Substitutions in a nanobody against a Bacillaceae ABM domain protein

The nanobody covers a surface of its target, an ABM domain-containing protein from Bacillaceae, where helices lie beside a strand. This surface has hydrophobic side chains, an acidic patch and a pair of arginines. Structures and effects on binding all come from a predictive model's assessment of the interface, and none is measured.

Target sequence: MIRVVAKGRLKPGVRVEDYVILAKELVAETRKEKGCLSYALHEEINDPAILTMIEEWVNEEALEQHNQSVHVLKIVPELRKLRESIEVNIYREVN

Starting nanobody: ELQLVESGGGLVQAGGSLTVSCAASGFPSSGFYLGWSRQAPGKERELVAAITIFDRTNYADTVKGRFTISRDNAKNTLYLQMNSLKPEDTAMYYCAANEPVGNPMRLSDYAYWGQGTQVTVSG

Computed backbone of the complex, before any changes:
Amino acid sequence: MIRVVAKGRLKPGVRVEDYVILAKELVAETRKEKGCLSYALHEEINDPAILTMIEEWVNEEALEQHNQSVHVLKIVPELRKLRESIEVNIYREVN
Amino acid sequence: ELQLVESGGGLVQAGGSLTVSCAASGFPSSGFYLGWSRQAPGKERELVAAITIFDRTNYADTVKGRFTISRDNAKNTLYLQMNSLKPEDTAMYYCAANEPVGNPMRLSDYAYWGQGTQVTVSG
Repeated sequence: MIRVVAKGRLKPGVRVEDYVILAKELVAETRKEKGCLSYALHEEINDPAILTMIEEWVNEEALEQHNQSVHVLKIVPELRKLRESIEVNIYREVN
Repeated sequence: ELQLVESGGGLVQAGGSLTVSCAASGFPSSGFYLGWSRQAPGKERELVAAITIFDRTNYADTVKGRFTISRDNAKNTLYLQMNSLKPEDTAMYYCAANEPVGNPMRLSDYAYWGQGTQVTVSG
């Protein structure tokens, strides 16, 4: 099981609603993938410019297939136009 | 701020070996595709190797079997080991990075670039 935390910071002046509309389309399509265990957009409780996707994938192959999917190829470039930065970190659970 | 700095270029004899390095600072450590491209004089830049978020590697056909991409996450360093070098490998070598979207061998998807290191293969 693989957890991903994709923390984005919006560009100054970008409306949060514009980002959320695109991100929700990505969420809806991503949740249809067989290997997707969880995929949800989160807001930082103190900084409204920080929007974070928190994801769980059954394995590495599922995440790699997601990164090549039609919905990622279509939507993520548009999300990138609205962000000034992104951090993407990938985790395994420590048992 | 994300910065990529290449080093280790130089002059090498045909048939020889060379390793170039790329030091990254300000990088999200585990979640980006990383790659090496090159640009020979008078030619367009081409991506020659990429390494994905789980260390899966991809190579251009022109370097497959001769070049090896690797990374050391503890040092935030990307490497390209180049063996059996040919004069046509002479180029400026650039490291590159992007969030993991699509084909890791697609040059146009890479958003972060270094300034390059020159590799010259003689003889």

Numbering is sequential along each chain and follows no antibody scheme. At the start, the binder's CDR1 lies along the strand, with a backbone hydrogen bond from its Gly31 to target Val88. CDR2 covers target Leu63, Ile90 and the acidic Glu60 and Glu64, while CDR3 reaches from target Asn67 to Arg80 and Arg83. Each trial makes a substitution in the template, meaning the best design so far, and is compared with it.

1. Glu99Gln in CDR3 makes the nanobody far less likely to bind, by the model. Glu99 forms salt bridges with target Arg80 and Arg83 and rests against Ile86, whereas the variant cannot be placed reliably. Glutamine has nearly the same shape, so the negative charge is probably what matters.

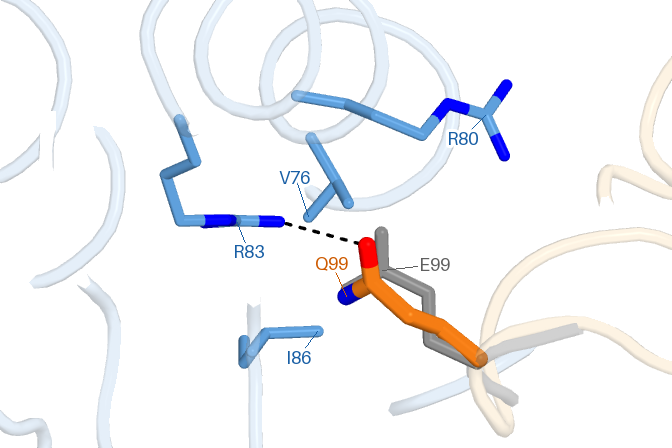
Glu99Gln near target Arg80, Arg83 and Ile86, with the old side chain gray, the new one orange and target residues blue. In every panel, a dashed line is a polar contact in that particular model; some don't hold up in repeat predictions, and the text doesn't count them.

2. Val101Trp in CDR3 leaves predicted binding about unchanged. Valine touches target Val72, Leu73 and Val76, and tryptophan keeps Val72 and Val76. Elsewhere, binder Arg56 gains a salt bridge to target Glu61, while CDR1 loses some strand contacts. The changes may cancel, and the template keeps valine.

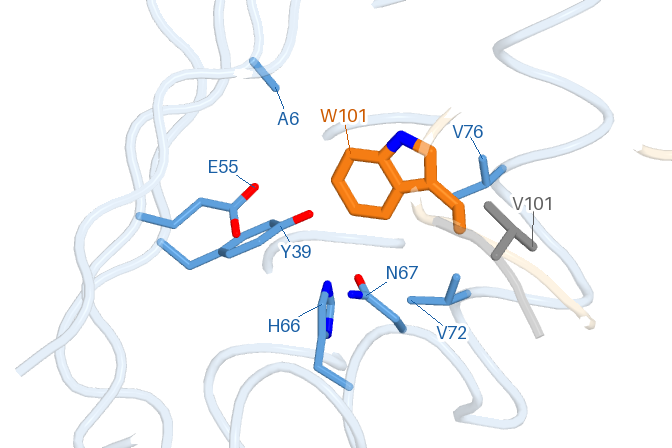
Val101Trp with target residues including Asn67, Val72 and Val76.

3. With Phe54Asn in CDR2, predicted affinity decreases sharply. The ring lies against target Ile2, Leu63 and Ile90, as well as Glu60 and Glu64. The model finds no dependable arrangement for the variant, plausibly because a small polar amide cannot cover this partly hydrophobic patch.

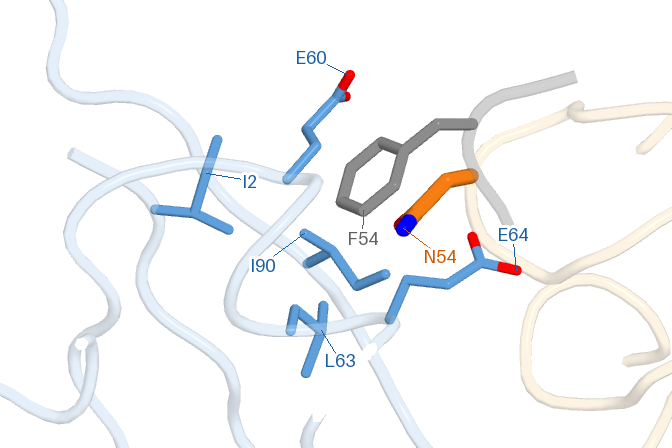
Phe54Asn among target Ile2, Glu60, Leu63, Glu64 and Ile90.

4. Phe54Arg is predicted to bind much more weakly. Arginine might seem a match for the target glutamates around Phe54, but the variant's position on the target is uncertain. Together with the asparagine result, this suggests that the site needs a nonpolar ring more than a complementary charge.

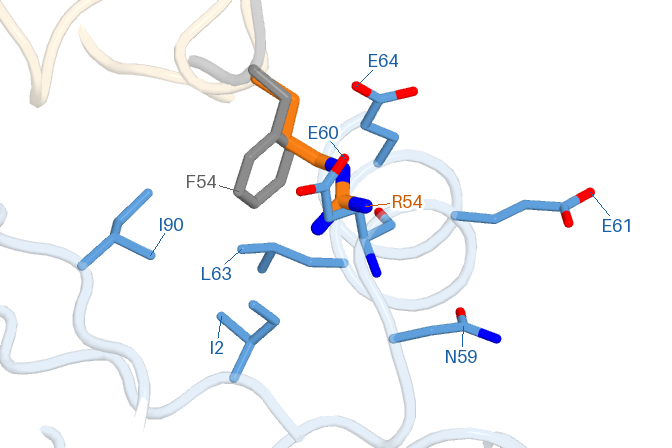
Phe54Arg laid onto the earlier design's pose, near target Glu60, Leu63, Glu64 and Ile90.

5. Pro100Glu in CDR3 reduces predicted binding. Proline touches target Asn67, while glutamate instead meets Val76 and Ile86 and forms a salt bridge with Arg83. However, binder Gly31 loses its backbone bond to target Val88, and binder Phe32 loses its strand packing. The new ion pair apparently fails to repay the disturbance to CDR1.

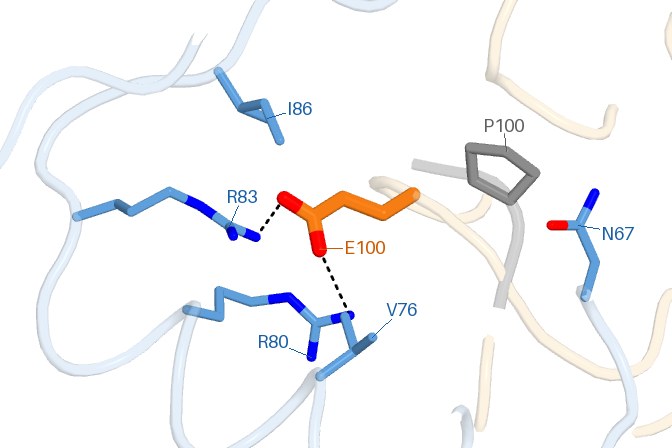
Pro100Glu with target Asn67, Val76, Arg83 and Ile86.

6. Arg56Tyr in CDR2 is less likely to bind, by the model. Arginine lies against target Glu64 and forms a salt bridge with it. The variant gives no trustworthy structure, but losing a positive charge beside the acidic patch is a likely cause. The starting design is still the template.

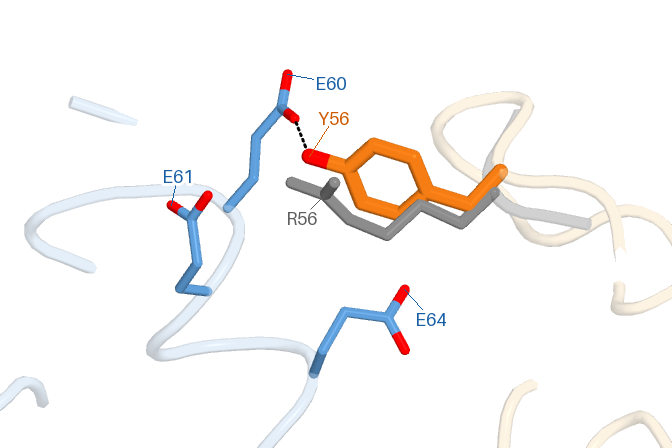
Arg56Tyr beside target Glu60, Glu61 and Glu64.

7. With Ala111Tyr in CDR3, predicted affinity increases. Alanine makes no consistent contact, whereas tyrosine reaches target Arg80, Glu84, Ser85 and Ile86 and hydrogen bonds to the backbone of Arg83 and Ser85. A ring tipped with a hydroxyl offers both packing and polar bonding, which probably extends the interface. This variant becomes the template.

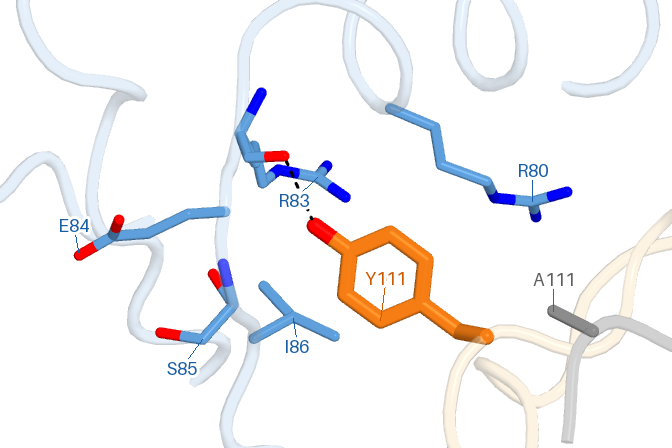
Ala111Tyr with target Arg80, Arg83, Glu84, Ser85 and Ile86.

8. Thr52Asp in CDR2 is predicted to bind more tightly. Threonine has no lasting contact, and aspartate sits near target Glu64, where like charges should repel, so its own contacts do not explain the result. Binder Arg56 gains a salt bridge to target Glu60, which may point to an indirect benefit, although CDR3 loses hydrogen bonds to target Asn67 and Gln68. The template now carries Thr52Asp + Ala111Tyr.

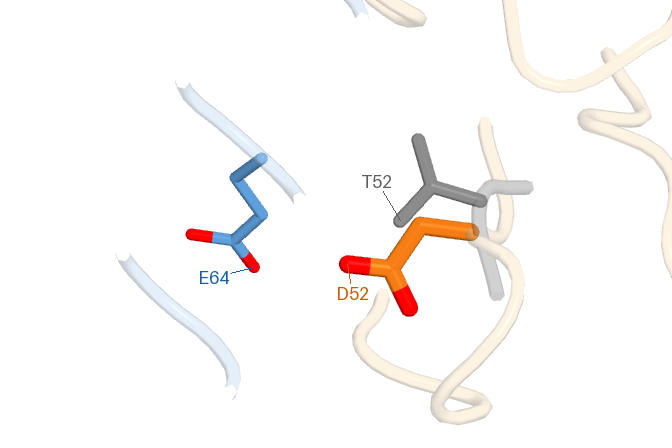
Thr52Asp next to target Glu64.

9. Ile53Asn in CDR2 decreases predicted affinity. Isoleucine contacts target Leu63 and Ile90, spanning helix and strand, while asparagine keeps only Ile90. Among other shifts, binder Asn98 loses a hydrogen bond to target Arg80. A polar amide seems a poor partner for these aliphatic side chains.

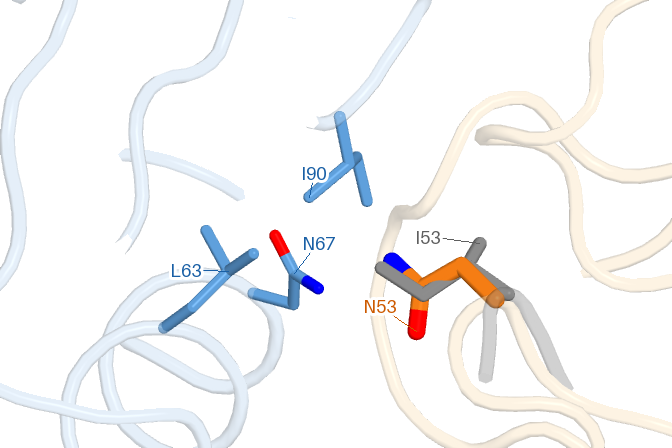
Ile53Asn with target Leu63, Asn67 and Ile90.

10. With Val101Phe, predicted binding is greatly reduced. Valine sits on target Val72, Leu73 and Val76. Phenylalanine gives up Leu73 and extends to Pro77 and Arg80, and binder Phe32 loses contact with target Ile86. Bulk alone is an unlikely reason, since tryptophan is tolerated on the starting template. This ring may instead intrude on target Arg80, which tryptophan does not touch.

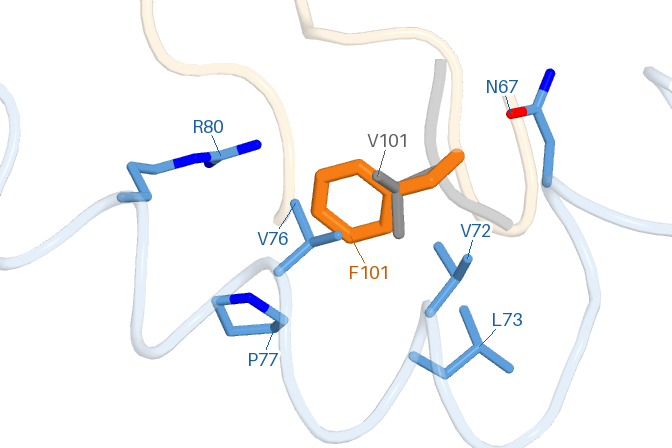
Val101Phe near target Val72, Leu73, Val76, Pro77 and Arg80.

11. Tyr112Phe in CDR3 leaves predicted affinity much the same. Tyrosine only grazes target Arg80, and phenylalanine makes no regular contact. The hydroxyl appears to contribute little at this edge of the interface, and the template keeps tyrosine.

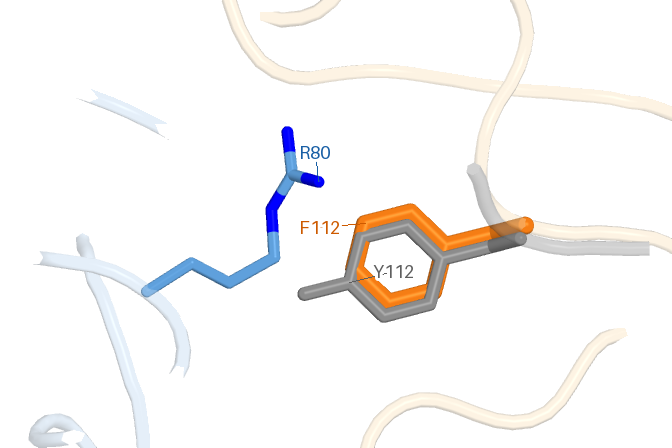
Tyr112Phe near target Arg80.

12. Pro100Tyr is far less likely to bind, by the model. In this template, proline rests on target Val88. Tyrosine keeps that contact, packs against Asn67 and adds hydrogen bonds to target Glu55 and Asn67, so the contacts do not account for the loss. Since glutamate also does worse here, proline's restricted backbone may be holding CDR3 in a useful shape.

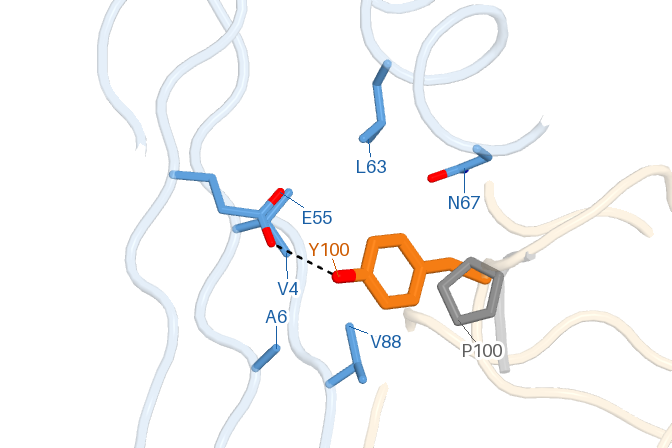
Pro100Tyr with target Glu55, Leu63, Asn67 and Val88.

13. With Pro28Lys in CDR1, predicted binding is essentially unchanged. Lysine retains proline's packing against target Glu87, adds a salt bridge to it and hydrogen bonds to Asn89. Such bonds compete with water and restrain a flexible side chain, which may offset their value. Proline stays.

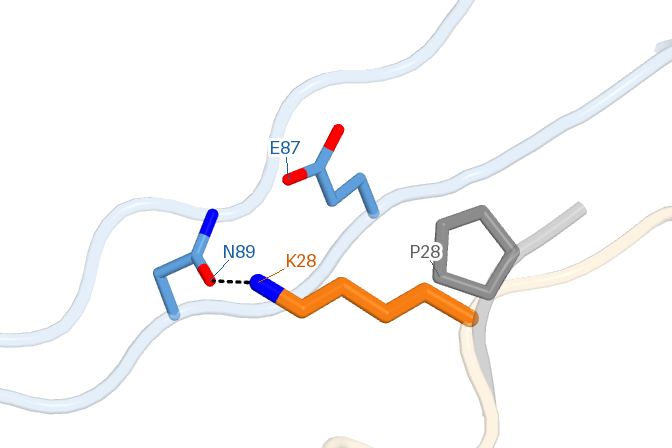
Pro28Lys beside target Glu87 and Asn89.

14. Asp55Gly in CDR2 improves predicted binding. Neither residue holds a contact with the target, though binder Ser30 gains a hydrogen bond to target Asn89. The effect is presumably indirect: glycine may ease the turn between binder Phe54 and Arg56, or help by removing a negative charge from a loop facing the acidic patch. Gly55 joins the template.

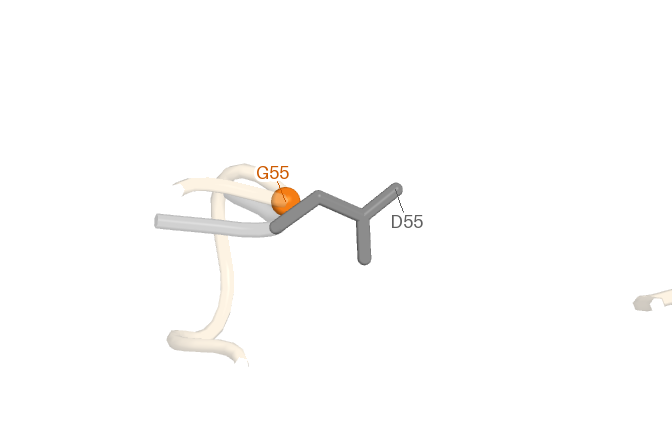
Asp55Gly, with no target residue close enough to be drawn.

15. Val101Phe, now on the template containing Gly55, is predicted to bind more weakly. Valine touches target Val72 and Val76, and the ring again adds Pro77 and Arg80. Alongside some gains elsewhere, binder Ser30 loses its bond to target Asn89, and binder Asn103 parts from target Gln68. The repeat supports the idea that a ring reaching toward Arg80 is unhelpful.

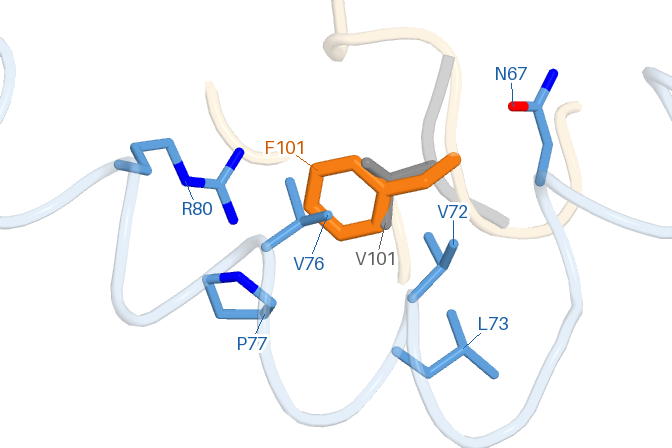
Val101Phe with target Val72, Val76, Pro77 and Arg80.

16. With Asp52Ser, predicted affinity decreases steeply. Serine only brushes target Glu64 and removes the like-charge pairing. Binder Phe54 gains packing on target Ile2 and Ile90, while binder Asn103 loses target Gln68. These contacts do not explain so large a drop. Aspartate outperforms both threonine and serine, perhaps because its carboxylate organizes CDR2, and it stays.

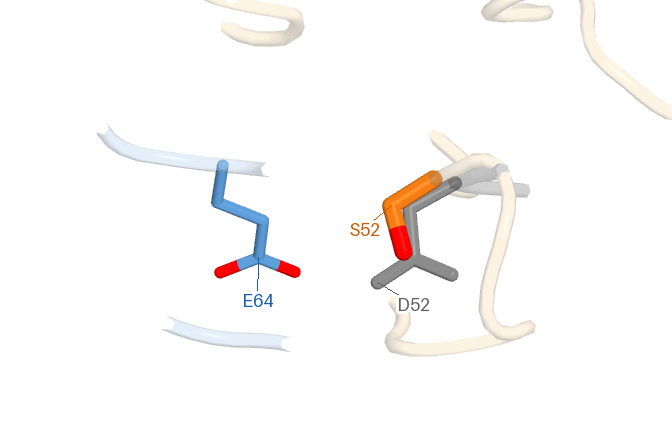
Asp52Ser next to target Glu64.

The best design overall is Thr52Asp + Asp55Gly + Ala111Tyr. By the model, it is far more likely to bind than the starting nanobody, and its interface is predicted with confidence.

Final nanobody: ELQLVESGGGLVQAGGSLTVSCAASGFPSSGFYLGWSRQAPGKERELVAAIDIFGRTNYADTVKGRFTISRDNAKNTLYLQMNSLKPEDTAMYYCAANEPVGNPMRLSDYYYWGQGTQVTVSG

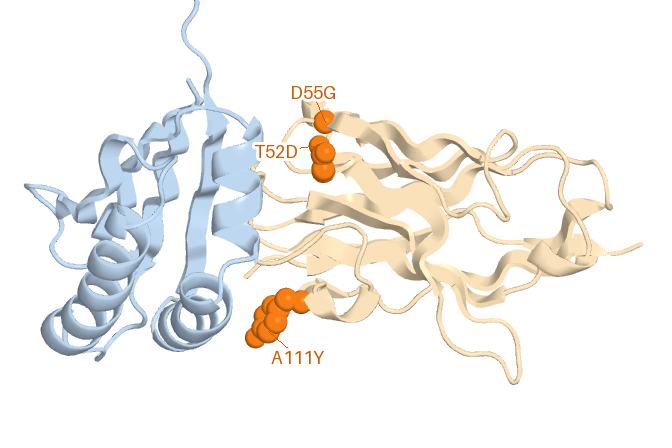
The whole final complex, with the target pale blue, the binder pale orange and the substitutions Thr52Asp + Asp55Gly + Ala111Tyr as orange spheres.

Against this target, the predictions favor a binder that complements both charged patches and covers the hydrophobic surface. Binder position 99 calls for an acid facing target Arg80 and Arg83, and position 56 for arginine facing target Glu60 and Glu64. For packing, they favor aliphatic Ile53 and aromatic Phe54 around target Leu63, Pro100 on target Val88, and compact Val101 on target Val72 and Val76. The best design also keeps backbone bonds from binder Gly31 and Gly102 to target Val88 and Asn67, respectively.

Around this core, the predictions favor tyrosine at binder position 111, although only its packing on target Arg80 persists in the final complex. They also favor aspartate at 52 and glycine at 55, which probably act indirectly. Positions 28 and 112 tolerate the substitutions tried. The changes to avoid are neutralizing 56 or 99, making 53 or 54 polar, replacing Pro100, putting phenylalanine at 101, and trading Asp52 for a small hydroxyl side chain to relieve its apparent repulsion. Extra contacts alone are a poor guide to predicted affinity on this surface.